Nanobody changes against a rhodanese domain-containing protein from Moorella

The surface this nanobody covers is a patchwork of loops, a short stretch of strand and helix edges on a rhodanese domain-containing protein from Moorella, with aromatic side chains lying among charged ones. Structures and outcomes here are computed, so every effect on binding is a plausible estimate that has not been measured.

Target sequence: MEPAKVMEILEQITSQRIYIEADELDELLQNGPCANMVILDIRNAEAFQAVRIRYSWNLPWDQIGVALKSIPQDKTLLLVCNTGQRASLIGSLLTLLGYRIAILHGGINEYIDLNGAFLERSPVRKLA

Starting nanobody: QVQLVESGGGLVQPGGSLRLSCAASGSISSINSMGWYRQAPGKQRELVAHIGLGDITNYADSVKGRFTISRDNAKNTVYLQMNSLKPEDTAVYYCNESPGYVFGGGGNYIEPSDSWGQGTQVTVSS

Modelled complex:
Amino acid sequence: MEPAKVMEILEQITSQRIYIEADELDELLQNGPCANMVILDIRNAEAFQAVRIRYSWNLPWDQIGVALKSIPQDKTLLLVCNTGQRASLIGSLLTLLGYRIAILHGGINEYIDLNGAFLERSPVRKLA
Amino acid sequence: QVQLVESGGGLVQPGGSLRLSCAASGSISSINSMGWYRQAPGKQRELVAHIGLGDITNYADSVKGRFTISRDNAKNTVYLQMNSLKPEDTAVYYCNESPGYVFGGGGNYIEPSDSWGQGTQVTVSS
């Protein structure tokens, strides 16, 4: 791959990536519904069922390729994983596909450690 | 502490329309993610429409194309526009939080709080 092409790819990724801190997320959610952001938790279903950030949607990272058409391209996707590392990797790939990406800094682990205001542990209910 | 008041139900003929309202008391964050649920006699309560962050909406297959959920942040209110009503839509309709949705989980949803309002009766009969 030509070095100029690599630099173009890196510029695309870095120009669109935003990191959001736990307190910034709490302020956003406390101010009411956000029309332009979706919280996308890319952890497996078991982890999501144990604890999650309220109002988030679970789409496990290993299922994104199958469900890509269900991901809205006109919204900012706030990606959540355990530490932010996998979210950064998946976010880079989604940025190259045209998605607008933000990353929860430190993932849900830091959000839990900081006692985030929107932690949710209610049971997931199966449809009958 | 959030209180939810449903209104707008009534008796309509098949093919008719109704608009349900869900007035929430409390902080504006109380309507960040809301759902309309319905319960027909002898059946379990089911989620029929969801509106969450990003104004992303989801619908049960049985109402897709006929129902539209919307939100008015200034009034702290969520609506359900129901068109092309069928006798099968007869139920008590409730609003409640809809704190999340699981993609690929076979229609699984996050259980809302047990704090349900009285609901609003919708009856569709000829």

Numbering runs sequentially along each chain, without an antibody scheme. Changes are always in the binder, and each mutant is built on and compared with the parent, the best design so far.

What happens to binding when the binder carries S33A, L53M and Y101G? S33 in CDR1 touches target Y55, L53 in CDR2 meets target L29, I39 and Y55, and Y101 in CDR3 makes a backbone hydrogen bond with target N58.

Prediction: binding probably improves, and this mutant becomes the parent. The binder shifts, bringing A33 against target W57 and M53 against target V38, W57 and P72, while G101 pairs with the backbone of both target S56 and N58. Flexible methionine may suit that hydrophobic patch, and glycine may let the backbones approach, though credit cannot be divided.

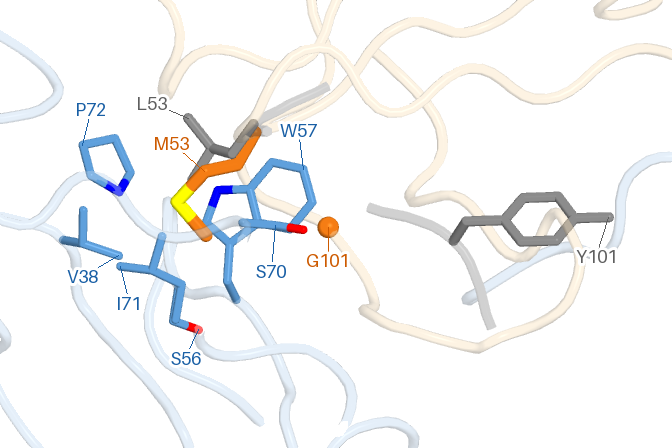
L53M and Y101G near target V38, S56, W57 and P72, with old side chains overlaid in gray, new ones orange and target residues blue. Only one of the repeated predictions is pictured each time, with dashes for its possible hydrogen bonds; some don't hold up in repeat predictions, and the text doesn't count them.

Are H50K, Y59V and G101E together better, worse or equivalent? H50 and Y59 in CDR2 only graze target L127, while G101 pairs with target S56 and N58.

Prediction: a much worse binder. It cannot be placed reliably, so no new contacts can be read. Glutamate may crowd the backbone pairing.

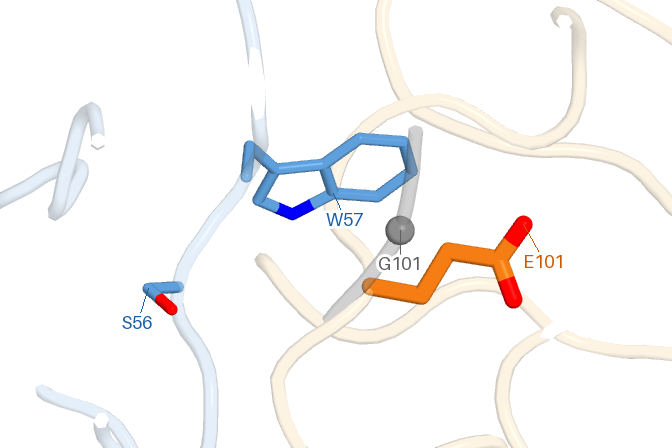
G101E overlaid on the parent's pose, beside target S56 and W57.

Will G100N and E111L, both in CDR3, let the binder engage more strongly? G100 skims target Y55, S56 and W57, and E111 forms a salt bridge with target R125.

Prediction: no, far less strongly. N100 reaches target F48 and R52 and hydrogen-bonds to target I53 and S56, but binder I110 loses target F48. L111 still touches target R125 without balancing its charge, a likely cost.

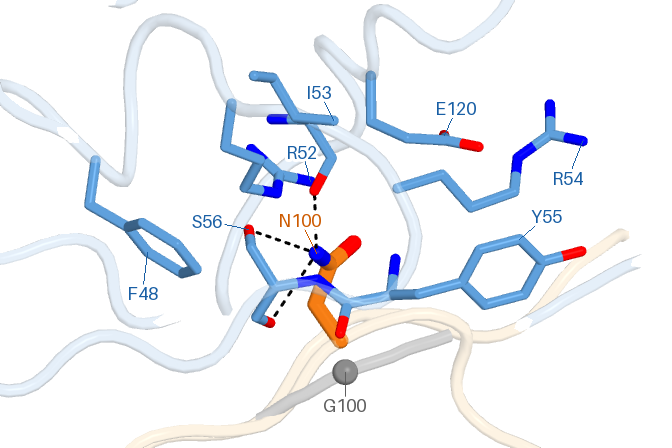
G100N among target F48, R52, I53 and S56.

Do I31T, Y59F and F103Y raise binding? I31 in CDR1 touches target V38 and bonds through its backbone to target W57; Y59 grazes target L127. F103 in CDR3 nestles among target L40, W57, N58, L59, A67 and I71.

Prediction: they don't; they lower it sharply. T31 and F59 keep the old contacts. Y103 hydrogen-bonds to target S70 but leaves target L40, W57 and I71, suggesting that a hydroxyl fits this greasy pocket poorly.

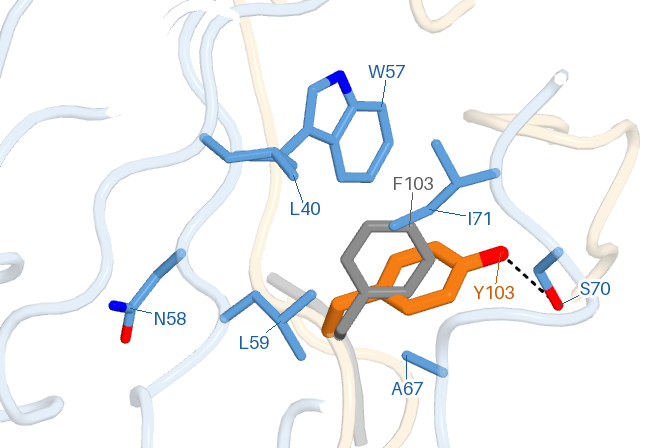
F103Y with target L40, L59, A67, S70 and I71.

How does binding respond to G100S and G101Y? These glycines lie along target Y55 to N58, with G101 supplying backbone hydrogen bonds.

Prediction: binding probably deteriorates greatly. S100 bonds to target Y55 and E120, and Y101 keeps the backbone pairing while touching target W57 and L127. However, the binder shifts, and its I31 and A33 lose target W57. The added bulk may force a less favorable seating.

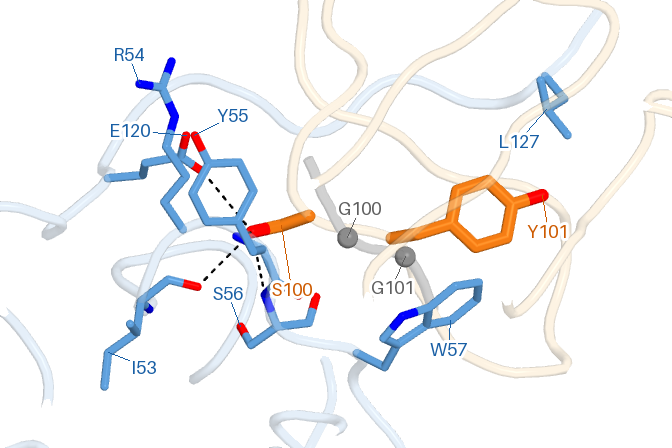
G100S and G101Y near target Y55, S56, W57, E120 and L127.

Do F103Y and I110H make a better, worse or equivalent binder? F103 fills the pocket by target L59, and I110 in CDR3 rests against target F48 and R52.

Prediction: a far worse binder, with no dependable pose. Both changes add polarity to hydrophobic side chains, which may be the problem.

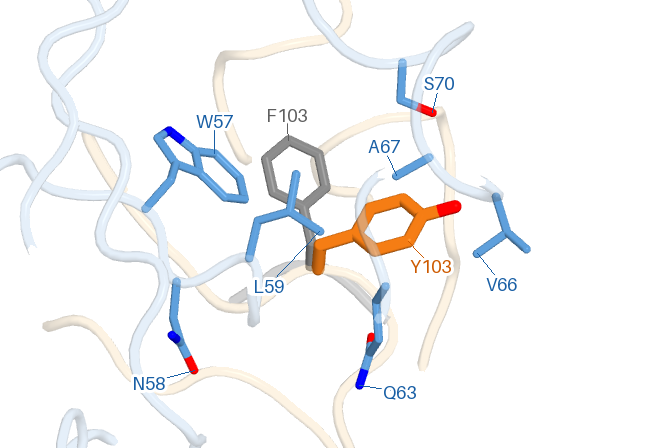
F103Y near target W57, L59, A67 and S70.

Will I31R, G100L and V102A strengthen the binder's hold? I31 contacts target V38 and W57, G100 skims target Y55 to W57, and V102 in CDR3 touches target F48.

Prediction: no, it is much weaker. The placement is too uncertain to show why, although leucine may be too large for position 100.

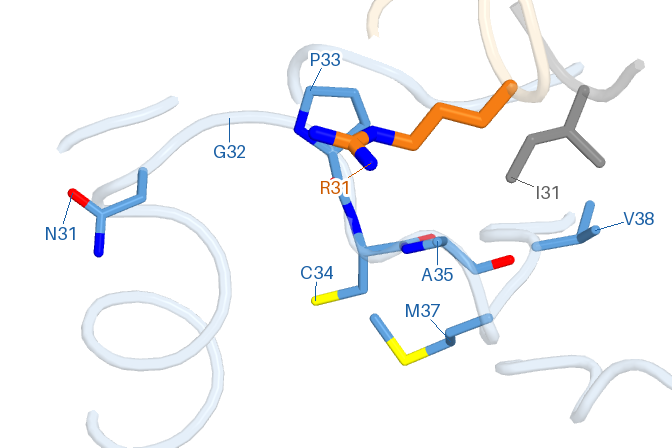
I31R overlaid on the parent's pose, near target P33, A35 and V38.

Is binding raised by F103M and I110N? F103 reaches target L40, A67 and I71 in its pocket, and I110 leans on target F48 and R52.

Prediction: it isn't; it falls steeply. M103 keeps target W57, L59 and the backbone bond to target N58, but misses those three pocket residues. N110 trades hydrophobic contact for a hydrogen bond to target R52. Reduced nonpolar burial is a plausible cause.

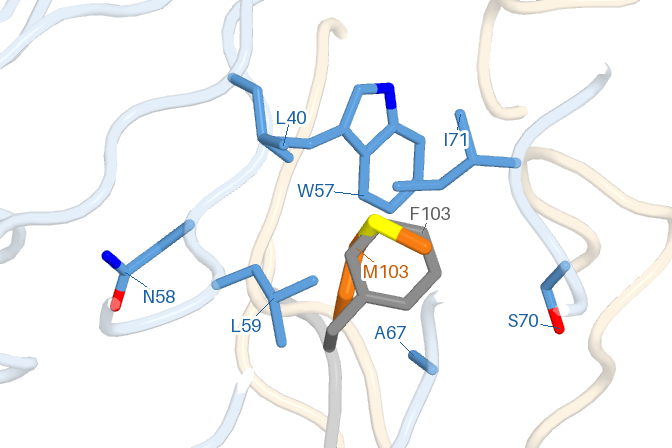
F103M with target L40, W57, L59, S70 and I71.

What becomes of binding with G54E, G101S and I110L? G54 in CDR2 brushes target S70, G101 pairs with target S56 and N58, and I110 meets target F48 and R52.

Prediction: binding probably deteriorates badly. No trustworthy pose emerges, so the cause is unclear; losing two glycines could restrict the loops.

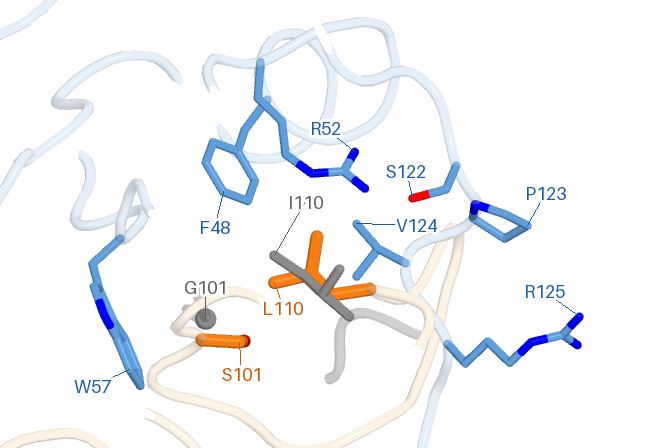
I110L and G101S overlaid on the parent's pose, near target F48, R52 and W57.

How do G101Y and V102Y rate: better, worse or equivalent? G101 bonds to the target backbone at S56 and N58, and V102 touches target F48.

Prediction: a much worse binder, again without a reliable placement. Two adjacent rings may overcrowd this stretch of CDR3.

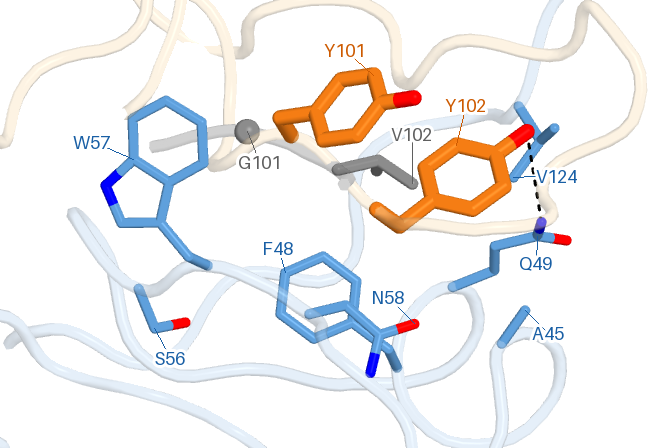
G101Y and V102Y near target F48, Q49, W57 and N58.

Will I56L and V102K let the binder engage more strongly? I56 in CDR2 only brushes target S70, while V102 lies against target F48.

Prediction: yes, more strongly, and this mutant becomes the parent. L56 settles against target S70, whereas K102 merely skims target W57 and N58. Binder S30 and N32 gain hydrogen bonds to target K75, and framework R45 gains one to target R125, although binder I31 and F103 give up contacts. The benefit may come from this wider adjustment, and neither change can be credited alone.

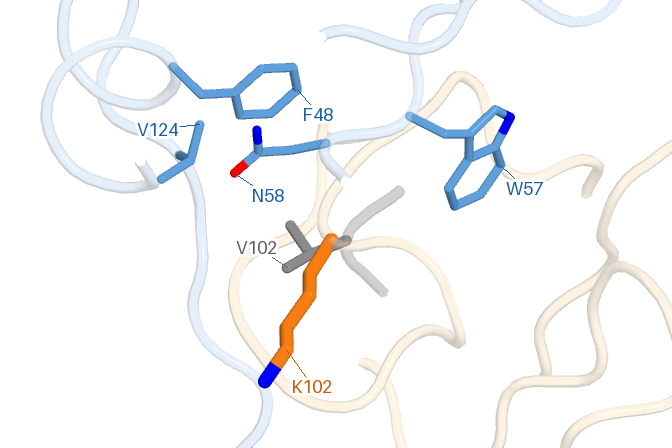
V102K near target F48, W57, N58 and V124.

Do H50N and N58I, both in CDR2, raise binding? H50 now lies against target W57, and the binder's N58 grazes target L127.

Prediction: they don't; they lower it greatly. The pose is uncertain, but asparagine may be a poor substitute for a ring beside tryptophan.

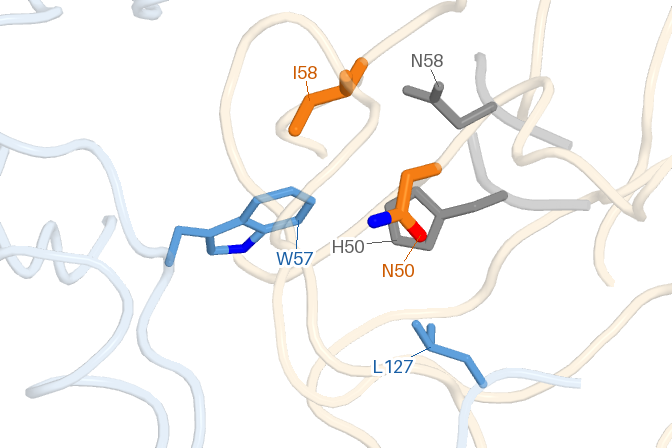
H50N and N58I with target W57 and L127.

What happens to binding with Y59G and P99I? Y59 grazes target L127, while P99 in CDR3 touches target R54 and Y55 and pairs with the latter's backbone.

Prediction: binding probably deteriorates markedly. I99 still touches target Y55 but loses target R54 and the backbone bond, and binder H50 leaves target W57. Proline may hold the loop in shape for pairing, though removing Y59 could also unsettle the nanobody.

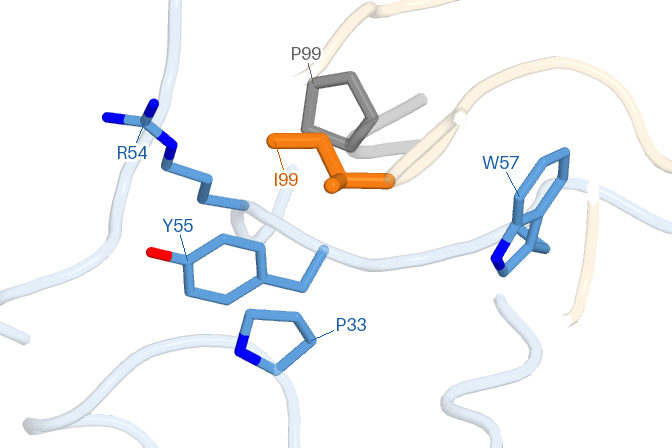
P99I beside target R54, Y55 and W57.

Are H50Y, L56N and F103V better, worse or equivalent? H50 contacts target W57, L56 contacts target S70, and F103 touches target L40, L59, A67, S70 and I71.

Prediction: a far worse binder. Y50 loses target W57, and N56 only brushes target S70. V103 keeps its backbone bond but touches just target W57, N58 and L59, presumably being too short to fill the pocket.

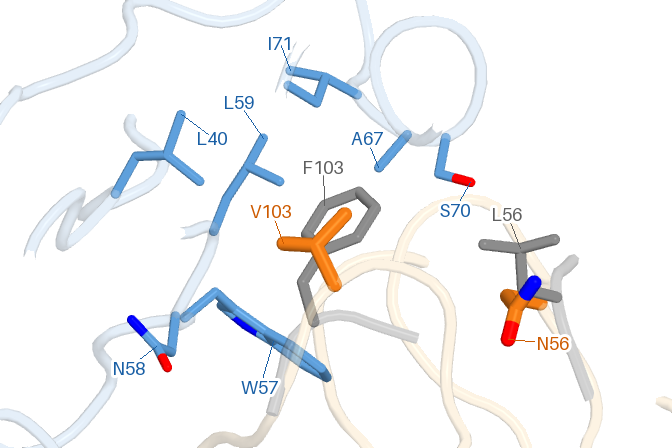
F103V and L56N near target L40, L59, A67, S70 and I71.

Will M53I and N108G tighten the binder's grip? M53 lies against target V38, W57 and P72, and N108 in CDR3 touches target Q49 and V124.

Prediction: no, it grips less strongly, so the parent stays. I53 keeps the same partners, but G108 loses target Q49 and only skims target V124 and R125. Binder S30 also loses its bond to target K75. The missing asparagine side chain may matter, though isoleucine's branching could too.

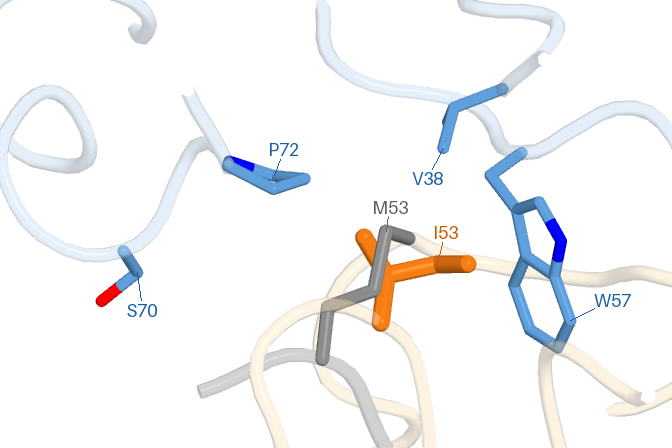
M53I with target V38, W57 and P72.

The best design overall carries S33A, L53M, I56L, Y101G and V102K. It is predicted to bind far better than the starting nanobody, with a confidently modelled interface.

Final nanobody: QVQLVESGGGLVQPGGSLRLSCAASGSISSINAMGWYRQAPGKQRELVAHIGMGDLTNYADSVKGRFTISRDNAKNTVYLQMNSLKPEDTAVYYCNESPGGKFGGGGNYIEPSDSWGQGTQVTVSS

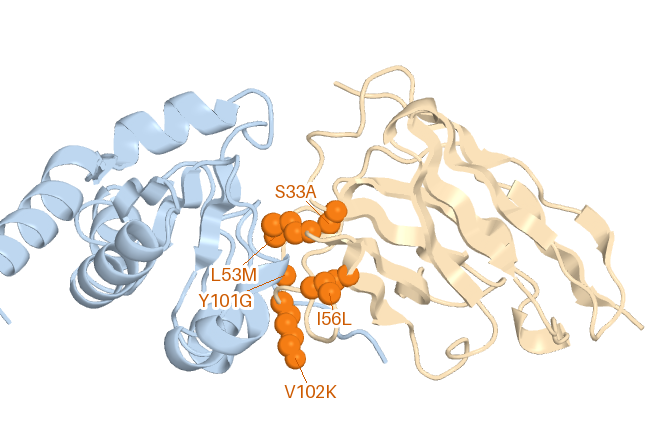
The final complex, with target pale blue, binder pale orange and side chains that differ from the start as orange spheres.

What does this target want from a binder? Because changes always come in groups, each preference is an inference. The predictions favor a CDR3 that pairs backbone to backbone with target Y55, S56 and N58, using proline at 99, glycines at 100 and 101, and phenylalanine at 103, whose ring fills the pocket of target L40, L59, A67 and I71.

Around target W57 they favor binder A33, the ring of H50 and a flexible hydrophobic M53, with L56 against target S70 and S30 and N32 bonding to target K75. Binder N108 and Y109 hold the target's tail, acidic E111 answers target R125, and hydrophobic I110 rests on target R52. Position 102 accepts lysine.

The predictions argue against side chains at 100 or 101, polar or smaller replacements at 103, and losing the charge at 111. Extra hydrogen bonds do not appear to repay a disturbed hydrophobic fit.